The starting design is an 88-residue minibinder that has no well-defined place on its target, a YkgJ family cysteine cluster protein from Desulfovibrionaceae.

The target sequence: MARSRDAHICARCAAHSGTCCRMQPGNEELCFPLSRSEWQRIVEHCNDKGGFASQPNTKPFLQCMKRLFPADEKRLEAIFPPHGEHLRLASDNEGRCLFLSAAGCTLPRETRPWYCRLFPFWFMPNGMLTMFTPDECLVYLESRSVRDAMQELGVTENELRLMFGRLRLAWGLDPEHDEDGNRYPLCDHTR

The starting binder: MSIEELIRKVLEDFPNVKYKFDPLQSSFNYFGVPEDFDLIVLFENLTVEEGKELEDRLLEVLPPDYFVEPMRENGKVYAIGFKKRKRR

Backbone model:
């Protein structure tokens, strides 16, 4: 019975490599940070489970964040000061997220960090929907386009835009206004 | 037949569409492109419907090891990137 194969592509990935839920040991400084609201949501769901780590705000980390949010460099420097720390999901000694199981992520979807719910998708400042293309991501390898990837994961562009907006709000990034109250798009849906 | 020749052949079915291959093929042209593409084609006048049809035709014609990424503003495709996947 092929009941869960296509609906659980991330579970198939978890059984083999765990691509987005794994990082090479030693690269923890590049792990996407966990916001306080996301941490609280996970803690409220999980009782005595650990699963978090504190991470210094290194220069490579900040540079990675600036590539992901190229219009927000000043805000990122304030959010992640160079001698401060941020939270991340913890990983084991092989780099696997502690919430990863052989059947996939053990967190319910609505409990997961926004980055994990968005992956492999992302949005750039001009509102362009794009996706990461890691060589070992089954979604990437089994999809021939962003549209195929959305179909494979059962998500719509509108759902992704809402989640991206929630991710930005979780980090206190600019809503849709500049500091004088003038509106400008976080993701420009009208261009 | 090269990937460029296949793309040009598909575009013959879209005679009202103005396009050009981007000679730089780099991050210069596309704020937010996540990685270097093997080829980028720029478009001026694709409608939303033409963009969807073009994507379908490209996926039918191109080798299955190519990933096709349309780049959109307001639902309209202004560029399409093509990247050969390294696996599968």
């Amino acid at each position: 019975m092929a009941r869960s194969r296509d609906a659980h592509i991330c579970a198939r990935c978890a059984a083999h490599s765990g691509t987005c839920c794994r990082m090479q040991p030693g690269n923890e400084e590049l792990c996407f940070p966990l916001s306080r609201s996301e941490w609280q949501r996970i803690v409220e769901h999980c009782n005595d489970k650990g699963g978090f780590a504190s991470q210094p705000n290194t220069k490579p980390f900040l540079q990675c964040m600036k590539r992901l949010f190229p219009a927000d460099e000043k805000r990122l420097e304030a959010i992640f000061p160079p001698h401060g720390e941020h939270l991340r999901l913890a990983s084991d000694n092989e780099g696997r997220c502690l919430f990863l199981s052989a059947a996939g992520c053990t967190l319910p979807r609505e409990t997961r960090p926004w980055y994990c719910r968005l992956f492999p998708f992302w949005f750039m400042p001009n509102g362009m929907l794009t996706m990461f293309t890691p060589d070992e991501c089954l979604v990437y390898l089994e999809s021939r386009s962003v549209r195929d990837a959305m179909q494979e994961l059962g998500v719509t562009e509108n759902e992704l835009r809402l989640m991206f907006g929630r991710l930005r709000l979780a980090w206190g990034l600019d809503p849709e206004h500049d500091e004088d109250g003038n509106r400008y798009p976080l993701c420009d849906h009208t261009r | 037949m090269s990937i460029e020749e296949l793309i040009r052949k598909v575009l013959e079915d879209f005679p009202n569409v103005k396009y050009k291959f981007d000679p730089l093929q780099s991050s210069f042209n596309y704020f937010g492109v996540p990685e270097d593409f093997d080829l980028i084609v720029l478009f001026e006048n694709l409608t939303v419907e033409e963009g969807k049809e073009l994507e379908d035709r490209l996926l039918e014609v191109l080798p299955p090891d190519y990933f096709v990424e349309p780049m959109r503003e307001n639902g309209k495709v202004y560029a399409i990137g093509f990247k050969k996947r390294k696996r599968r």

Nothing here is measured; every structure and every effect on binding is a model's prediction. Each trial alters the best binder so far, called the parent. Residues numbered above 88 belong to the target, and the rest to the binder unless stated otherwise.

The first trial changes Phe67 to Val in the third strand and Arg87 to Lys in the tail; neither old residue has reliable contacts. When it comes to this pair, predicted binding gets worse. The binder still has no settled position, so contacts cannot say why.

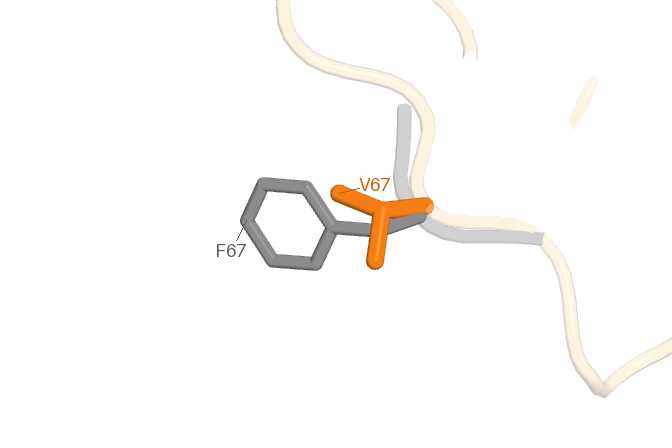
Phe67 to Val with the designs superimposed, the old side chain gray and the new orange; target residues, blue in close-ups, are too distant to appear. Dashes in these pictures mark polar contacts in a single prediction; the description keeps to bonds found in a majority of the models.

Next, Arg85 to Leu replaces another tail residue with no assignable partner. The change is predicted to render the binder less sticky toward the target. Again no dependable pose emerges, and the parent stays.

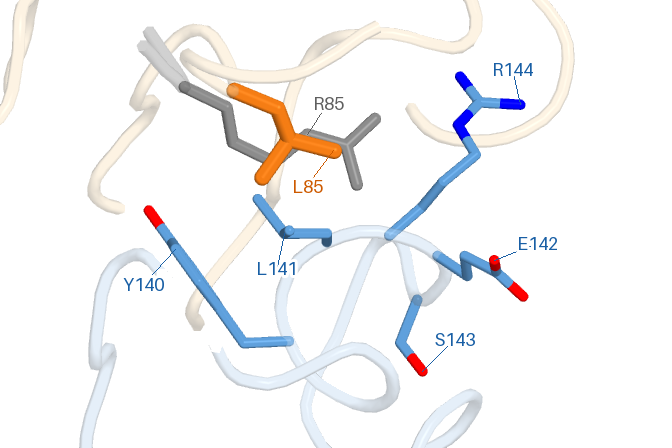
Arg85 to Leu, beside target Tyr140, Leu141 and Ser143.

The same unplaced residue is then changed from Arg85 to Tyr. Carrying it, the binder is expected to attach far more firmly, and becomes the parent. A definite pose appears, in which Tyr85 rests against target Tyr140 and Leu141 and hydrogen-bonds to the Ser143 backbone. A ring tipped with a hydroxyl probably suits this site because it offers both nonpolar surface and a polar bond, whereas leucine offers only the first.

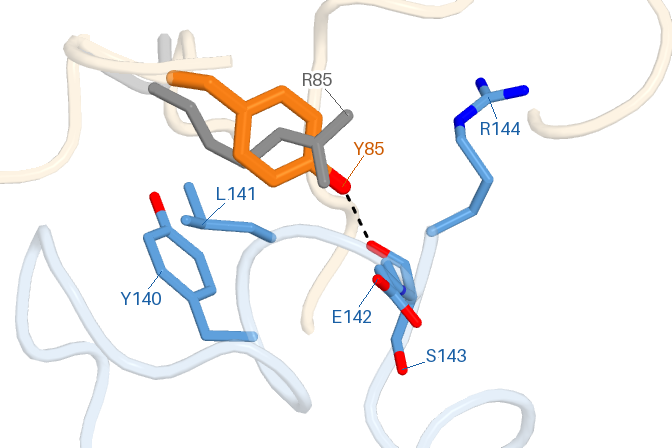
Arg85 to Tyr, beside target Tyr140, Leu141 and Ser143.

Gly32 to Leu comes with Glu55 to Lys. The loop glycine grazes target Arg67 and Met124, while the glutamate, in the second helix, forms a salt bridge with Arg147. Now predicted binding gets much worse. The pose dissolves: lysine may repel Arg147, or leucine may crowd the loop, and the trial cannot separate the two.

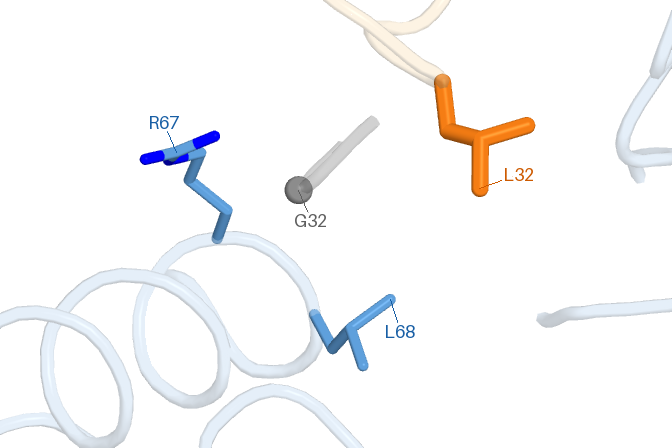
Gly32 to Leu with the designs superimposed, near target Arg67 and Leu68.

Val68 to Thr alters a third-strand residue whose backbone pairs with that of target Arg144. In the model, this renders the binder less sticky. Thr68 keeps the pairing and adds a backbone bond to Val146, and the binder's Leu62 backbone bonds to Arg144, so the contacts do not explain the decline.

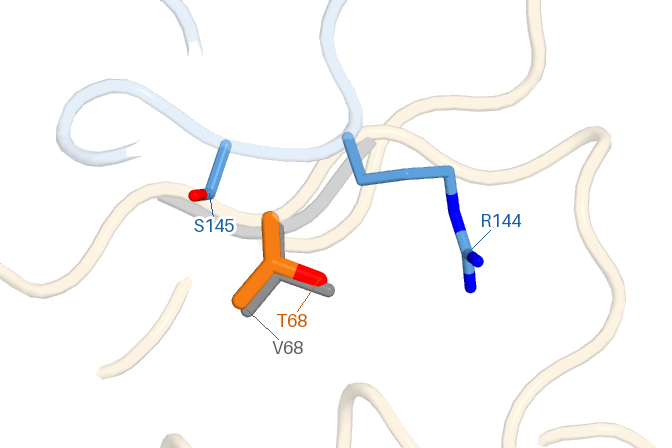
Val68 to Thr, beside target Arg144 and Ser145.

Phe67 to Gln replaces a ring lying among target Met131, Thr133, Tyr140 and the stretch from Ser143 to Val146. Carrying glutamine, the binder is predicted to attach far less firmly. No clear pose survives, probably because a flexible polar amide cannot fill this partly nonpolar site as the ring does. The earlier valine result fits this reading, although it included a second change.

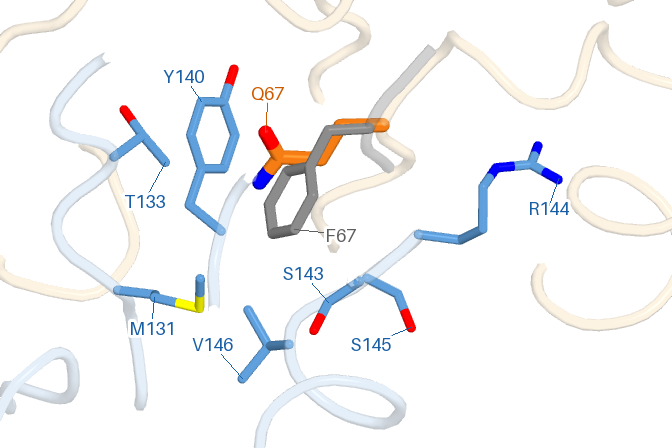
Phe67 to Gln with the designs superimposed, among target Met131, Thr133, Tyr140 and Val146.

Glu35 to Ser shortens a loop residue that hydrogen-bonds to target Thr133. When it comes to this change, computed binding gets much better, and the variant becomes the parent. Ser35 has no lasting partner, but binder Val33 now meets Met124, Pro34 meets target Arg67, and Glu55 bonds to Ser145, which Leu59 leaves. Releasing the glutamate may let the loop settle more comfortably.

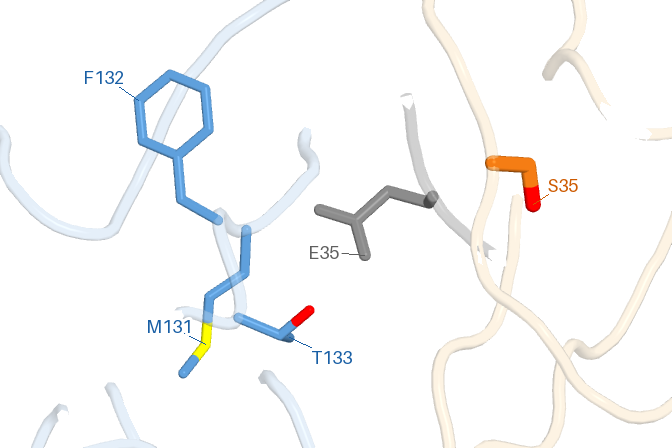
Glu35 to Ser, near target Met131, Phe132 and Thr133.

Ser26 to Lys adds a charge at a loop position with no persistent target contact. The change is predicted to render the binder far less sticky. Lys26 finds no partner either, yet binder Arg72 loses its salt bridge to Glu157 and Glu73 its bond to Asn126, while other contacts form, including Tyr78 with Asn126. The harm appears indirect, and its cause is unclear.

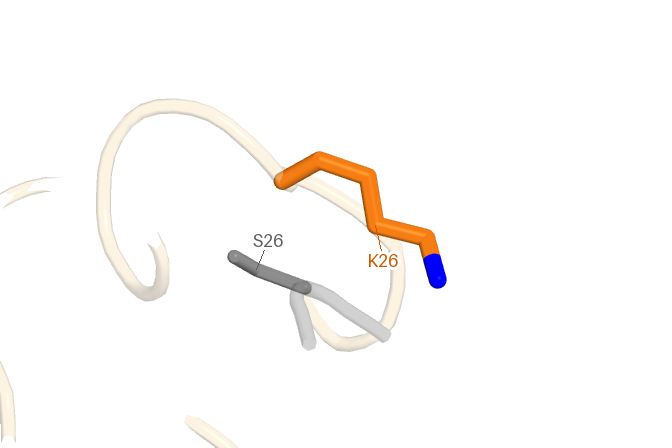
Ser26 to Lys, with no target residue near enough to draw.

Tyr78 to Phe is paired with Arg87 to Glu. The fourth-strand tyrosine touches target Met128; the arginine touches Asp135 and forms a salt bridge with Glu136. Carrying both, the binder is expected to attach with about equal firmness, and the parent stays. Phe78 still meets Met128, while Glu87 lies against Asp135 and Leu141, close to the like-charged Glu136. Apparently neither the hydroxyl nor the salt bridge is essential.

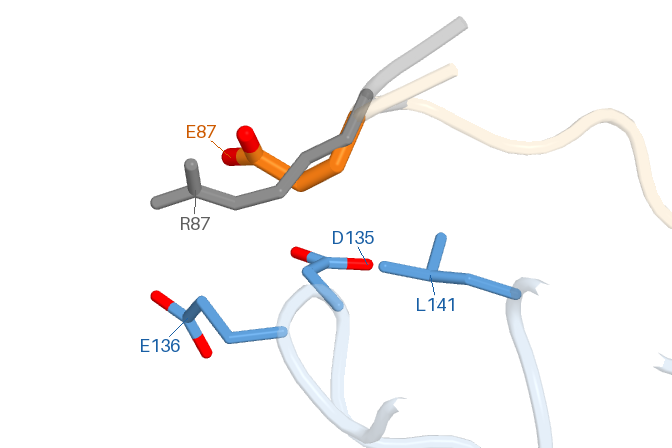
Arg87 to Glu, beside target Asp135, Glu136 and Leu141.

Arg87 to Asn, made alone, puts a neutral residue in place of that same partner of Glu136. Here predicted binding stays about where it was, and the change is not kept. Asn87 touches Asp135 and bonds to its backbone. Charge at this position seems to matter little, as is common for salt bridges on flexible tails.

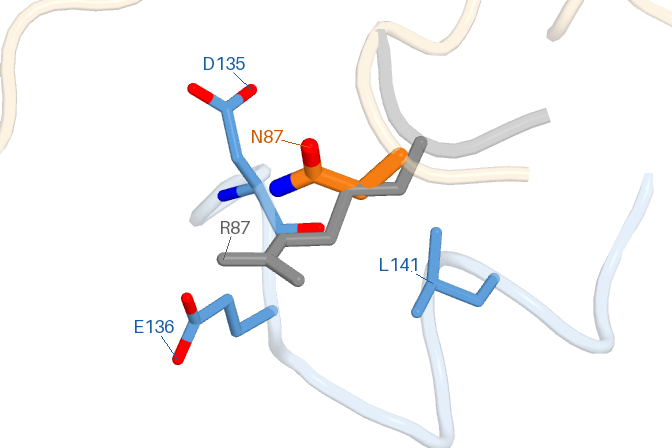
Arg87 to Asn, beside target Asp135, Glu136 and Leu141.

The next trial makes Lys52 to Glu in the second helix and Tyr66 to Trp in the third strand. Lys52 brushes target Arg147, and Tyr66 has a backbone hydrogen bond with Arg144. Together they render the modelled binder less sticky. Trp66 keeps the bond, but Glu52 has no stable contact and the binder shifts, parting Val33 from Met124 and Arg87 from Asp135. Either change could be responsible.

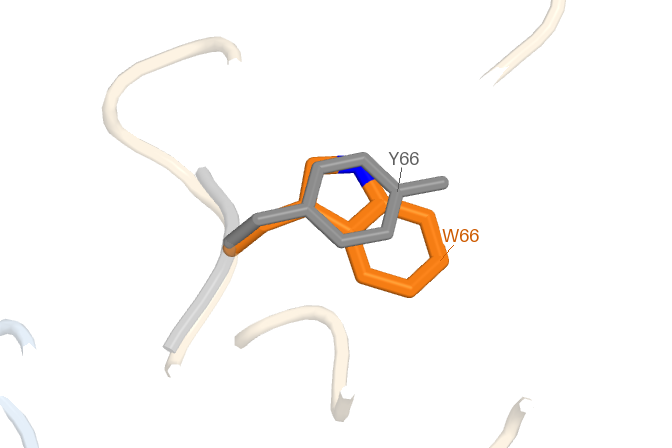
Tyr66 to Trp, with no target residue near enough to draw.

Tyr85 to Phe and Arg87 to Lys alter the ring bonded to target Ser143 and the charge paired with Glu136. With these, the binder is predicted to attach less firmly. Lys87 preserves the salt bridge and Phe85 still lies against Tyr140 and Leu141, but the bond to Ser143 is gone. Since position 87 tolerates other replacements, the missing hydroxyl is the likelier cause, though it is not tested alone.

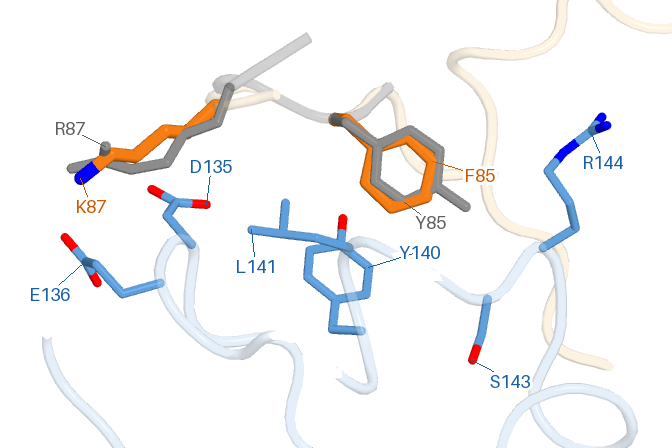
Tyr85 to Phe and Arg87 to Lys, near target Glu136, Tyr140, Leu141 and Ser143.

Val48 to Arg changes a second-helix residue with no regular target partner. When it comes to this change, computed binding gets much worse. Arg48 forms salt bridges with Glu179 and Asp180, but the binder moves, and Arg72 separates from Glu157. The new attraction may draw the binder out of a better arrangement.

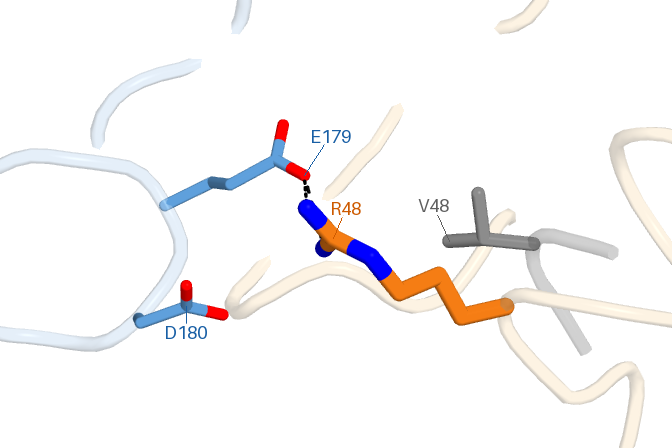
Val48 to Arg, beside target Glu179 and Asp180.

Asn29 to Lys, in a loop, accompanies Met71 to Phe, in the third strand. The asparagine only skims target Met128, while the methionine rests against it. The pair is predicted to render the binder stickier, and both pass into the parent. Lys29 has no firm contact, but Phe71 spans Met124 and Met128, and binder Tyr30 gains Met124 and a hydrogen bond to Thr130 as Val33 and Pro34 let go. Aromatic rings pack well against methionine, which may explain the gain, although Lys29 could also help by rearranging the loop.

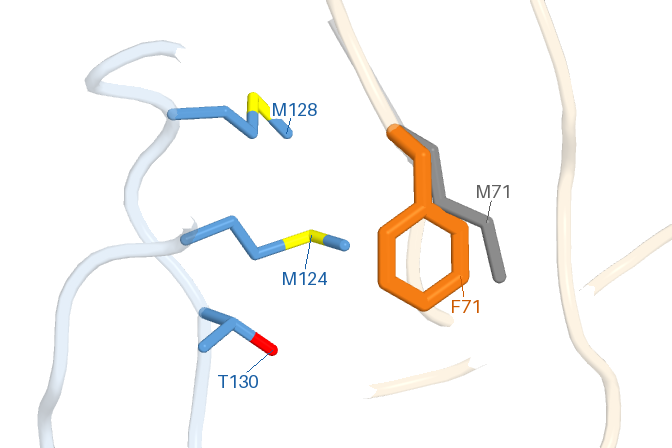
Met71 to Phe, beside target Met124, Met128 and Thr130.

Phe31 to Pro comes with Lys83 to Gln. The loop phenylalanine nestles among target Arg67, Trp122, Phe123, Met124 and Thr130; the fourth-strand lysine touches Tyr140 and bonds to the side chain and backbone of Thr133. Carrying these changes, the binder is expected to hold less firmly. Pro31 reaches only target Pro70, and Gln83 bonds to Thr133 and Tyr140 but misses the Thr133 backbone. Lost aromatic packing is a plausible cause, with the share of each change unknown.

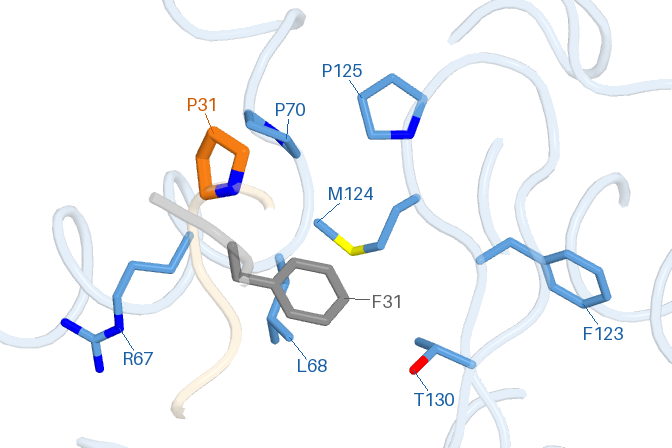
Phe31 to Pro, near target Arg67, Pro70, Phe123 and Met124.

Lys29 to Tyr and Tyr66 to Arg replace, respectively, a residue without a regular partner and one with a backbone bond to target Arg144. Now predicted binding gets much worse. Tyr29 remains unengaged, Arg66 merely grazes Arg144, and binder Tyr30, Phe31 and Phe71 each lose some packing. Repulsion between the arginines, a disturbed loop, or both may be at work.

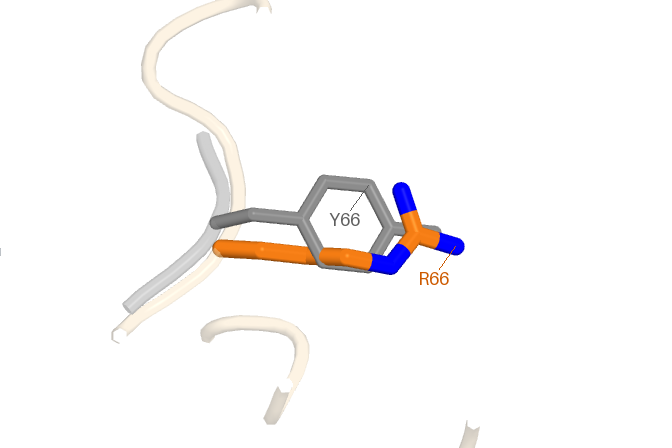
Tyr66 to Arg, with no target residue near enough to draw.

Glu55 to Tyr is combined with Lys86 to Thr. The glutamate bonds to target Ser145 and pairs with Arg147, while the tail lysine leans on Asp135. In the prediction, these render the binder far less sticky, and it no longer settles in one place. Both trials that replace Glu55 lose the pose, suggesting that its negative charge matters, though each includes another change.

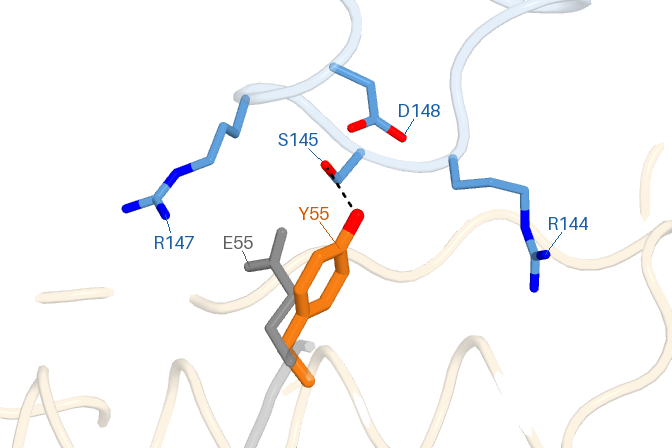
Glu55 to Tyr, near target Arg144, Ser145, Arg147 and Asp148.

The best design overall carries Arg85 to Tyr, Glu35 to Ser, Asn29 to Lys and Met71 to Phe. It has a well-defined modelled interface and is predicted to bind far better than the start.

Its sequence: MSIEELIRKVLEDFPNVKYKFDPLQSSFKYFGVPSDFDLIVLFENLTVEEGKELEDRLLEVLPPDYFVEPFRENGKVYAIGFKKYKRR

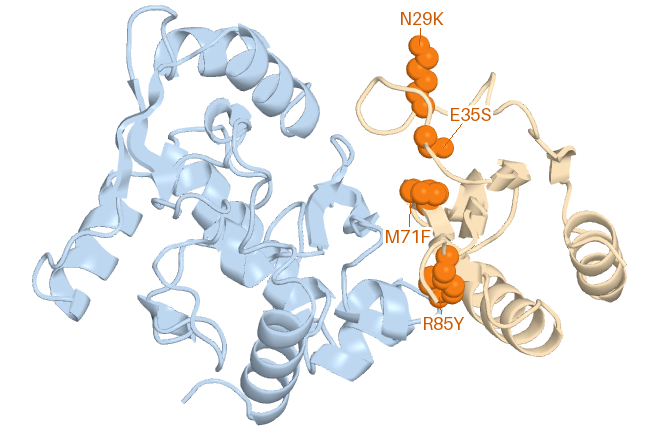
The final complex, with the target pale blue, the binder pale orange and the side chains that differ from the start as orange spheres.

For this target, the predictions favor aromatic side chains on its nonpolar patches. The clearest cases are binder Phe67, against Met131, Tyr140 and Val146, and Tyr85, with its ring on Tyr140 and Leu141 and its hydroxyl at the Ser143 backbone. Tyr30, Phe31 and Phe71 cover the surface around Met124, though their support comes from paired changes. Around these rings, the favored design keeps acidic Glu55 facing Arg147, basic Arg72 facing Glu157, Lys83 bonded to Thr133, and the Val68 backbone paired with Arg144. Small, neutral serine is preferred to glutamate at position 35, while position 87 seems permissive. The predictions argue against removing the central rings or the acid at 55, placing lysine at 26 or arginine at 48, and assuming that an added hydrogen bond or salt bridge will improve the interface as a whole.